# Editing a minibinder against an SMI1/KNR4 family protein

The target was an SMI1/KNR4 family protein from Capnocytophaga.

Target sequence: MITKHLGRTIPEDYLEFIEKINSKENFQMYYFNNTYHNNKKINLYTKKGLLSNSYDKNSYWYEWISKGDYAFEKVKPLHPKEPISVDEVKTCFTIAGTYEGNVFINLHDGSIWHFSDDSNWENEIILYHCEKYADNFCDFLQMLSLEPYGDTFEDEDF

Starting binder: MLREFLKEVVELARIEGLSEAEFRRRAREIVRKYVTDVKPSEKVQRKILKEIRRHLRLYAAPGDTFKMMRIYEEVLREVWAELAQ

Computed backbone of the complex, before any changes:
Amino acid sequence: MITKHLGRTIPEDYLEFIEKINSKENFQMYYFNNTYHNNKKINLYTKKGLLSNSYDKNSYWYEWISKGDYAFEKVKPLHPKEPISVDEVKTCFTIAGTYEGNVFINLHDGSIWHFSDDSNWENEIILYHCEKYADNFCDFLQMLSLEPYGDTFEDEDF
Amino acid sequence: MLREFLKEVVELARIEGLSEAEFRRRAREIVRKYVTDVKPSEKVQRKILKEIRRHLRLYAAPGDTFKMMRIYEEVLREVWAELAQ
């Protein structure tokens, strides 16, 4: 099992959780709910998913910066003062995919974040936004469910 | 149909062990299967590319998403250019 990423320790509660996921797929879909998000789809990487994707290149920002296709000067914060810098993001541990980006663990303090750049690909400038989802994995896990929470009358739209 | 196209995009993204060349070849086959005889408007082109990016992000690993998205951008550009003739 991977226990470190770029020399930093991966939280044990996260590692214990992914060992318990009984799925043969690379992802396990969850629905995320908090004050600001309602049934947001989060596809959490399983142990298989982590191992099958050459994990030493798991960071979204590491891939972009190391390949040079999106030069670092073209990656700018969406807000004047983002709560987490690009340099910090590129050392973080990505744990899930979302439509807008990725969920990652900040390995400095174990906090759980969401990176988004959904609106910016057309102009060769990437405006990113990072939102803190939880102070740690245990708190984050309590916001996840295997089934959508509440009435899903959006099935008229599905 | 966009839904069926995106389903195949995701299915291909989950196949392990493909070389970049093999992935590109299969991506082109998927694109050709669903492309119409008429080049779409720029608005529709952007919607298609955005939906590919969104689905790859949700269902593929971050590193693979970047590479796969570049491949789809190139393949679609080539196929759509052929339709403009």

All structures and binding outcomes here came from computational prediction, not measurement.

## Trial 1: p.Arg57Gly

With p.Arg57Gly, predicted affinity decreased sharply. On the binder's third helix, Arg57 had formed a salt bridge with target Asp117, hydrogen-bonded to the Glu100 backbone and rested against Glu100 and Gly101. The variant could not be placed reliably, probably because glycine has no side chain for these jobs.

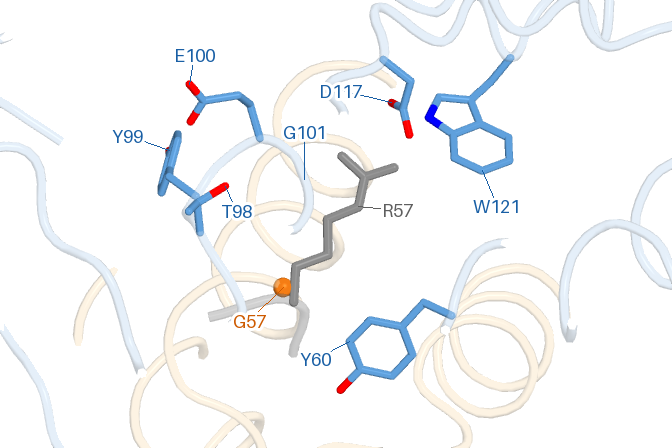
The p.Arg57Gly edit near target Glu100, Gly101 and Asp117, with the old side chain gray, the new orange and target residues blue. In every panel, a dashed line is a polar contact in that particular model; the text counts only contacts that most of the models share.

## Trial 2: p.Arg54Glu

The edit p.Arg54Glu caused a large decrease in predicted affinity. Binder Arg54, also on helix 3, had lain against target Tyr99 and paired with Asp118. No dependable binding mode remained, perhaps because this acidic patch repelled glutamate.

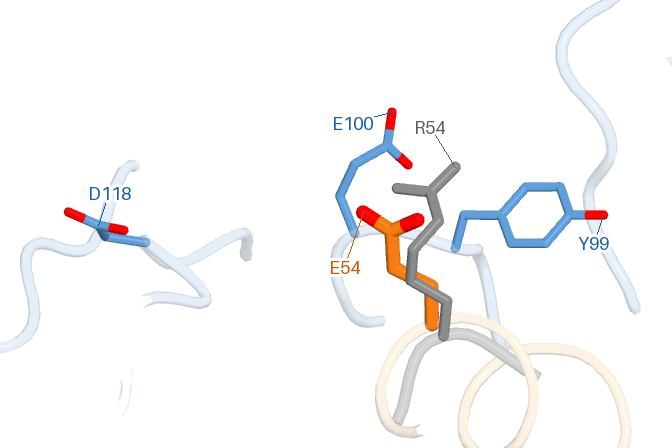
The p.Arg54Glu edit beside target Tyr99, Glu100 and Asp118.

## Trial 3: p.His55Lys + p.Tyr59Leu

Under p.His55Lys + p.Tyr59Leu, predicted affinity decreased steeply. These helix 3 rings had met target Tyr99 and Met29, respectively, and the variant's position became uncertain. Losing flat packing surfaces may have hurt, but neither edit was tested alone.

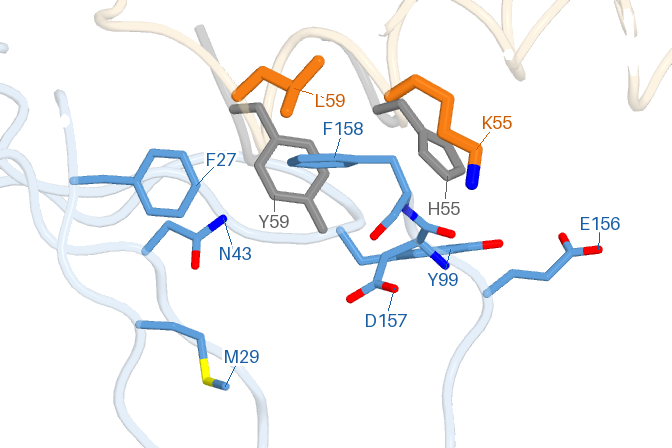
The p.His55Lys + p.Tyr59Leu edits with target Phe27, Met29 and Tyr99.

## Trial 4: p.Arg53Glu

After p.Arg53Glu, predicted affinity was far lower. Arg53 had reached from binder helix 3 to target Trp121, and no convincing complex emerged without it. Arginine can lie favorably across an aromatic ring, whereas glutamate likely suited neither the ring nor nearby target Asp118.

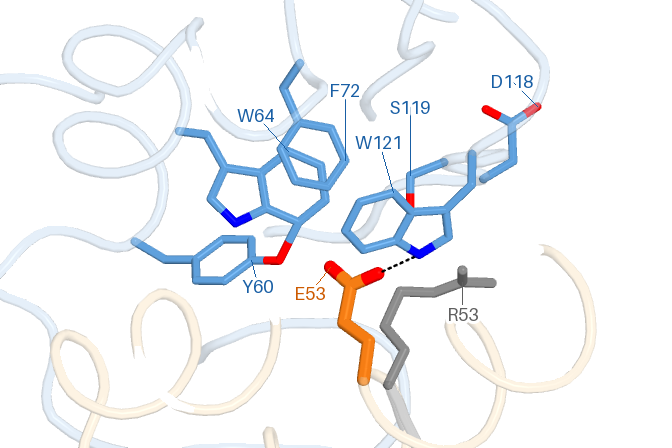
The p.Arg53Glu edit near target Asp118 and Trp121.

## Trial 5: p.Arg57Phe

With p.Arg57Phe, predicted affinity decreased greatly and the binder's placement was unreliable. Phenylalanine offered bulk but could neither pair with target Asp117 nor hydrogen-bond to the Glu100 backbone. Alongside the glycine result, this suggested that the site needed arginine's polar tip.

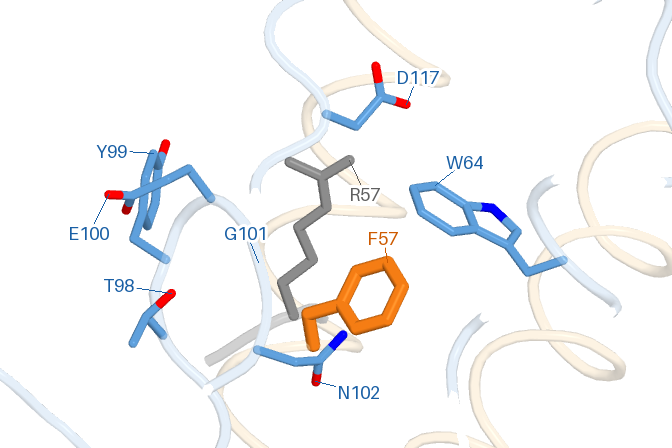
The p.Arg57Phe edit near target Glu100, Gly101 and Asp117.

## Trial 6: p.Arg14Ala

The edit p.Arg14Ala left predicted affinity about the same. Binder helix 1 lost its salt bridge to target Glu25, and binder Arg54 lost its bridge to Asp118. Both seemed dispensable here, so the starting design remained the running best.

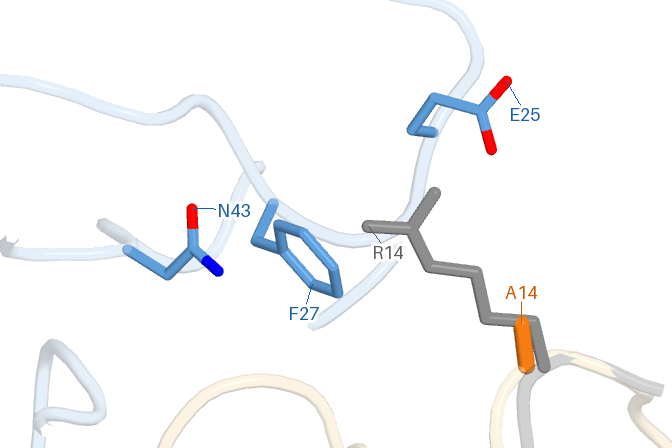
The p.Arg14Ala edit near target Glu25 and Phe27.

## Trial 7: p.Tyr59Thr + p.Pro62Val

A large decrease in predicted affinity followed p.Tyr59Thr + p.Pro62Val. Binder Tyr59 had touched target Met29, while Pro62, in the following loop, had leaned on target Tyr45. The variant had no clear binding position. Lost aromatic packing or a looser loop could have been responsible.

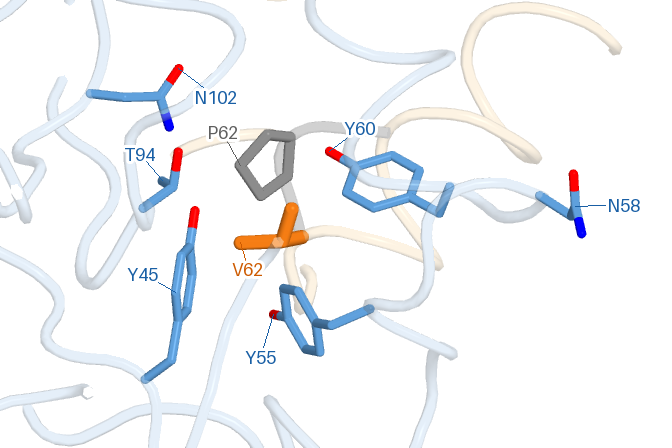
The p.Pro62Val edit with target Tyr45, Tyr55 and Tyr60.

## Trial 8: p.Thr65Ala

With p.Thr65Ala, predicted affinity increased, and the variant became the running best. On binder helix 4, threonine had made no consistent contact; alanine grazed target Tyr60 and Trp64.

Elsewhere, binder Arg14 traded its Glu25 salt bridge for a hydrogen bond to the backbone of target Phe158, and binder Asp64 gained one to target Ser54. Small, helix-favoring alanine may have let the binder settle more comfortably.

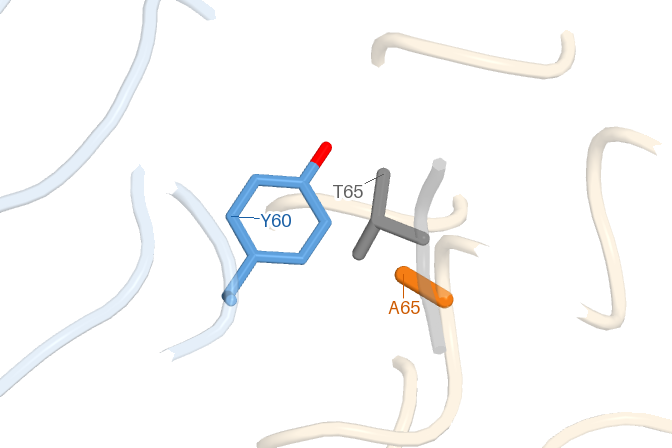
The p.Thr65Ala edit beside target Tyr60.

## Trial 9: p.Arg54Gly + p.Ala60Val

Predicted affinity decreased sharply with p.Arg54Gly + p.Ala60Val. In the running best, binder Arg54 had contacted target Tyr99 and bridged to Glu100 and Asp118; glycine only brushed Thr98 and Tyr99. In the binder's loop, valine kept alanine's faint contact with target Phe27 and added one with Tyr45.

The binder shifted: its Glu51 gained a hydrogen bond to Tyr99, but its Arg14 lost target Phe27 and Phe158, and its Tyr59 lost Phe158. Either edit could have driven the move.

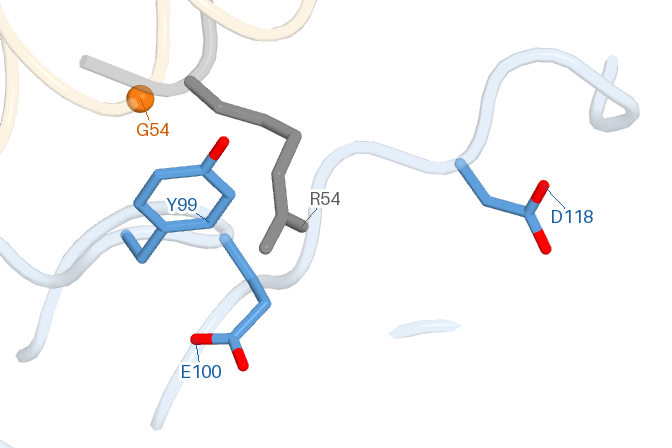
The p.Arg54Gly edit near target Tyr99, Glu100 and Asp118.

## Trial 10: p.Leu58Asp

For p.Leu58Asp, the decrease in predicted affinity was large. On binder helix 3, Leu58 had nestled among target Lys41, Asn43, Thr98 and Tyr99, with a backbone hydrogen bond to Asn43. The complex became uncertain, plausibly because aspartate filled the site poorly and its charge was costly to bury.

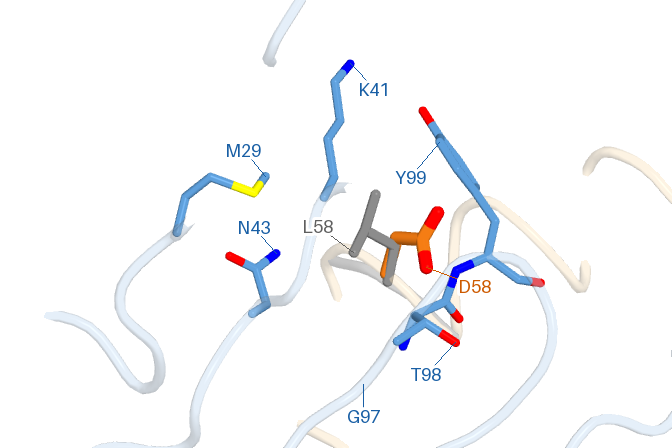
The p.Leu58Asp variant overlaid on the earlier design's pose, among target Lys41, Asn43, Thr98 and Tyr99.

## Trial 11: p.Lys7Arg

Swapping in p.Lys7Arg made little difference to predicted affinity. Both long, positive side chains reached from binder helix 1 to target Phe158, apparently serving equally well. The edit was not kept.

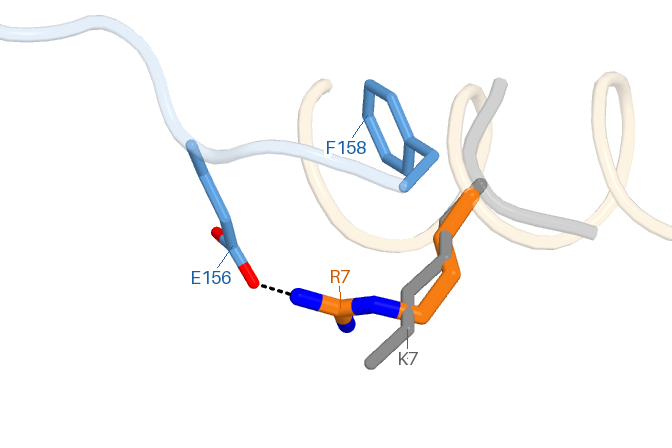
The p.Lys7Arg edit near target Glu156 and Phe158.

## Trial 12: p.Asp64Gln + p.Trp80Phe

The pair p.Asp64Gln + p.Trp80Phe increased predicted affinity and joined p.Thr65Ala in the running best. Neither new helix 4 residue contacted the target consistently. Asp64's hydrogen bond to target Ser54 disappeared, and Trp80 had made no lasting contact.

Binder Arg57 moved its hydrogen bond from the backbone of target Glu100 to that of Tyr99, also resting against that residue, and binder Leu58 gained a backbone-to-backbone bond with target Thr98. Binder Arg53 and Ala61 lost contacts with target Asp117 and Asn26, respectively. The benefit seemed indirect and could not be assigned to either edit.

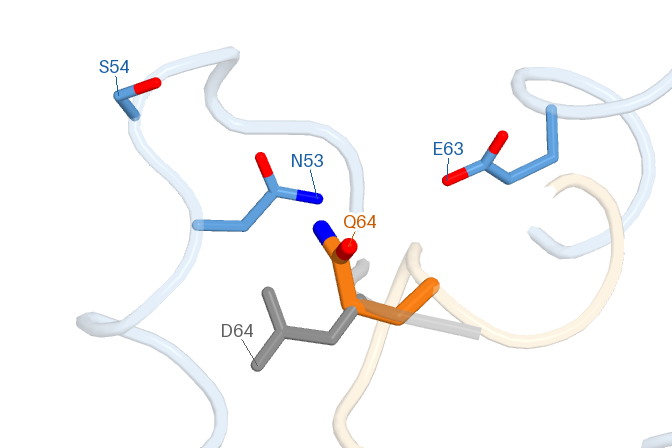
The p.Asp64Gln edit near target Asn53, Ser54 and Glu63.

## Trial 13: p.Arg54Tyr + p.His55Ala

With p.Arg54Tyr + p.His55Ala, predicted affinity decreased markedly, and no trustworthy placement was found. Both original binder residues had touched target Tyr99, with Arg54 also bridging to Glu100 and His55 reaching Phe158. Tyrosine may have crowded the site, or alanine left a gap.

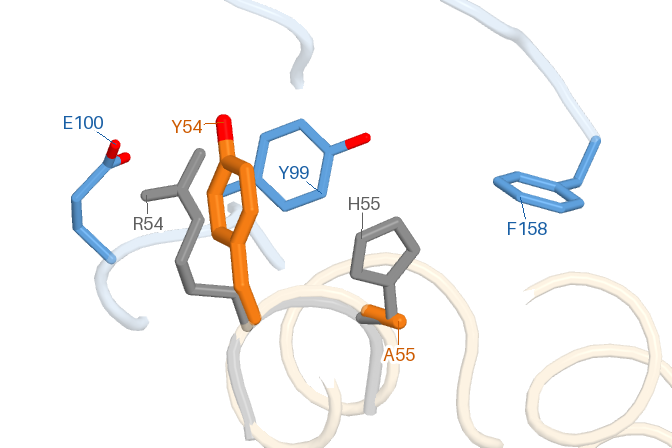
The p.Arg54Tyr + p.His55Ala variant overlaid on the earlier design's pose, with target Tyr99, Glu100 and Phe158.

## Trial 14: p.Leu49Val + p.Arg54Gly

Predicted affinity held roughly steady under p.Leu49Val + p.Arg54Gly, and neither edit was kept. On binder helix 3, valine reached target Trp121, where leucine had made no regular contact. Glycine gave up the Glu100 salt bridge and only skimmed target Thr98 and Tyr99.

Binder His55 and Leu58 lost their Tyr99 contacts, and Leu58 its Thr98 bond. New hydrogen bonds may have compensated: binder Glu51 to target Tyr99, and binder Arg53 and Arg77 to the backbones of Ser119 and Trp121. Arg54 thus appeared dispensable in this setting.

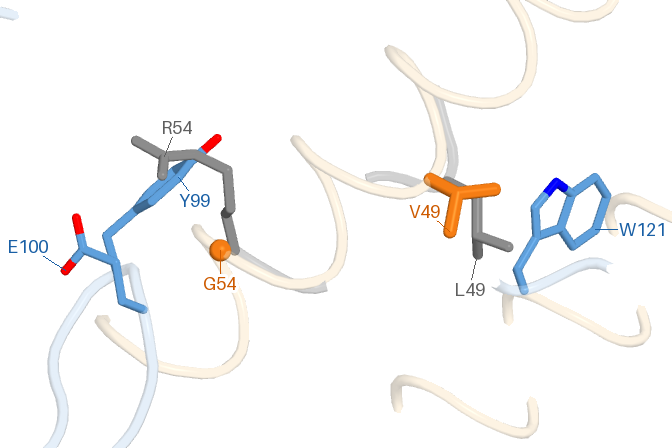
The p.Leu49Val + p.Arg54Gly edits with target Tyr99, Glu100 and Trp121.

## Trial 15: p.Leu49Val + p.Arg70Asn

The combination p.Leu49Val + p.Arg70Asn left predicted affinity essentially unchanged and was set aside. This time binder Val49 made no persistent contact. On helix 4, asparagine lightly met target Asp69 and Tyr70, where arginine had held nothing consistently. Both positions seemed peripheral.

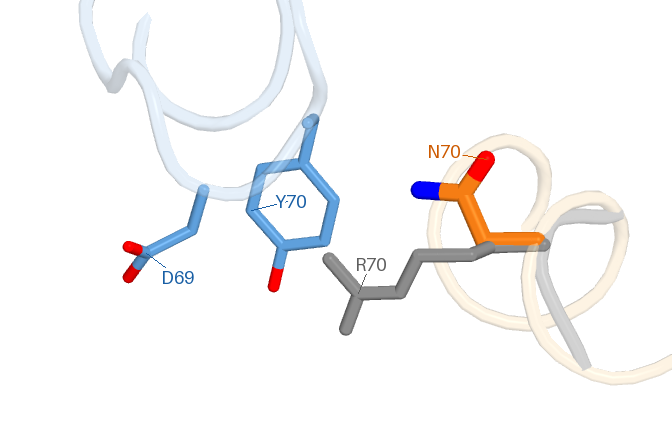
The p.Arg70Asn edit near target Asp69 and Tyr70.

## Trial 16: p.Leu6Val + p.Arg57Val

After p.Leu6Val + p.Arg57Val, predicted affinity decreased heavily and the binding mode was unresolved. Leu6, on binder helix 1, had made no sustained contact, whereas Arg57 had held target Asp117 and the Tyr99 backbone. Earlier substitutions made losing arginine the likelier cause, though the edits were not separated.

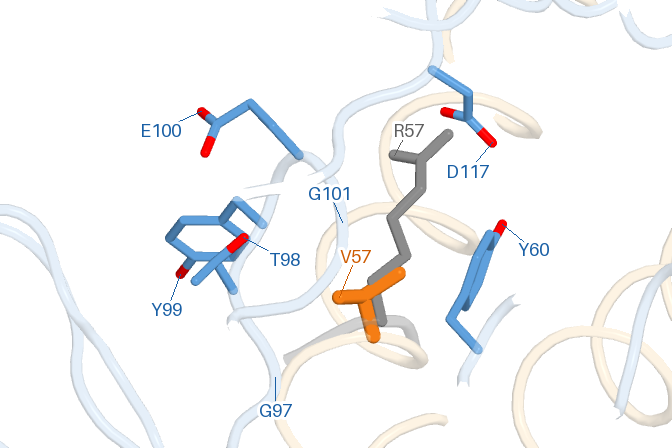
The p.Arg57Val edit overlaid on the earlier design's pose, near target Tyr99, Glu100 and Asp117.

## Trial 17: p.Leu6Ile + p.Glu16Asp

With p.Leu6Ile + p.Glu16Asp, predicted affinity hardly moved, and the running best stood. Isoleucine added a contact with target Phe158. In the binder's first loop, the shorter acid preserved glutamate's hydrogen bond to target Asn26 and salt bridge to Lys48. Binder Arg46 and Arg54 lost contacts with target Glu122 and Glu100, respectively, at no evident net cost.

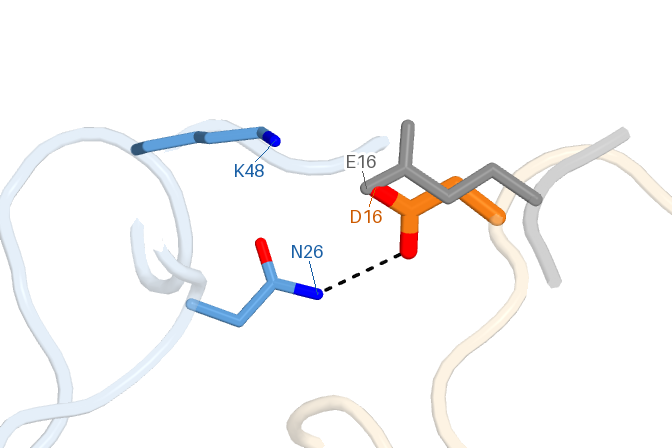
The p.Glu16Asp edit with target Asn26 and Lys48.

## Trial 18: p.Leu58Trp

The edit p.Leu58Trp greatly decreased predicted affinity. Binder Leu58 had fitted among target Lys41, Asn43, Thr98 and Tyr99, its backbone bonded to Asn43 and Thr98. The variant could not be positioned with confidence. Tryptophan was probably too large, which, with the aspartate result, suggested that both size and hydrophobicity mattered.

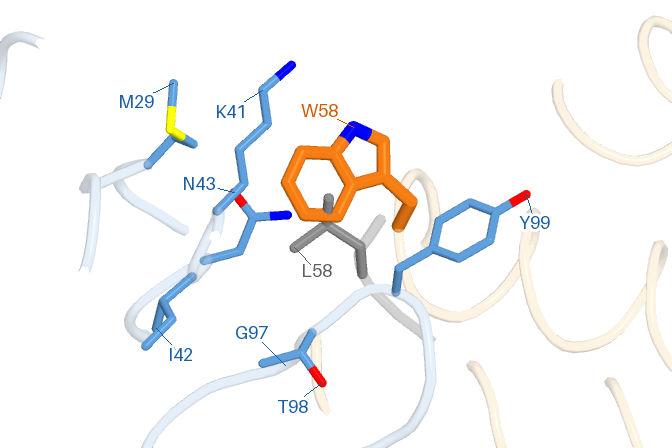
The p.Leu58Trp edit among target Lys41, Asn43, Thr98 and Tyr99.

## What this target wants from a binder

The best design carried p.Asp64Gln + p.Thr65Ala + p.Trp80Phe. Its interface was modelled confidently, and its predicted affinity was far above the starting design's.

Final binder: MLREFLKEVVELARIEGLSEAEFRRRAREIVRKYVTDVKPSEKVQRKILKEIRRHLRLYAAPGQAFKMMRIYEEVLREVFAELAQ

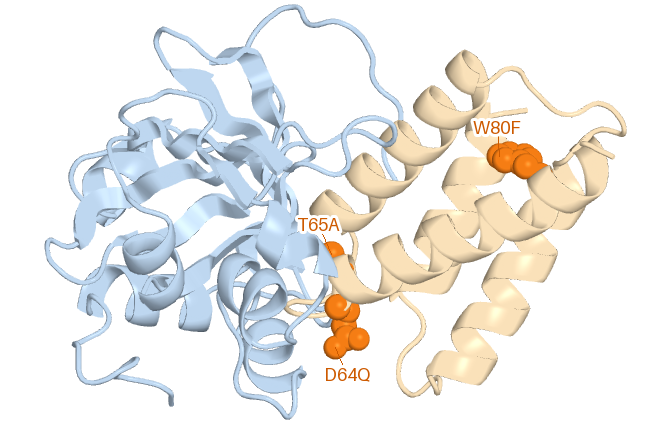
The final complex, with the target pale blue, the binder pale orange and side chains differing from the start as orange spheres.

The predictions favored an interface centered on binder helix 3: arginine at 57 for target Asp117 and the Tyr99–Glu100 backbone, and a medium hydrophobic residue, leucine, at 58 between Asn43 and Tyr99. They also supported retaining binder His55, Tyr59 and Pro62 against target Tyr99, Phe158, Met29 and Tyr45, although these were only changed in paired edits.

On binder helix 4, they favored small alanine at 65, with Gln64 and Phe80 as a pair. At the edges, they accepted lysine or arginine at binder position 7 and either acid at 16, facing target Lys48. They argued against glutamate at binder positions 53 and 54, charge or excess bulk at 58, and giving up Arg57.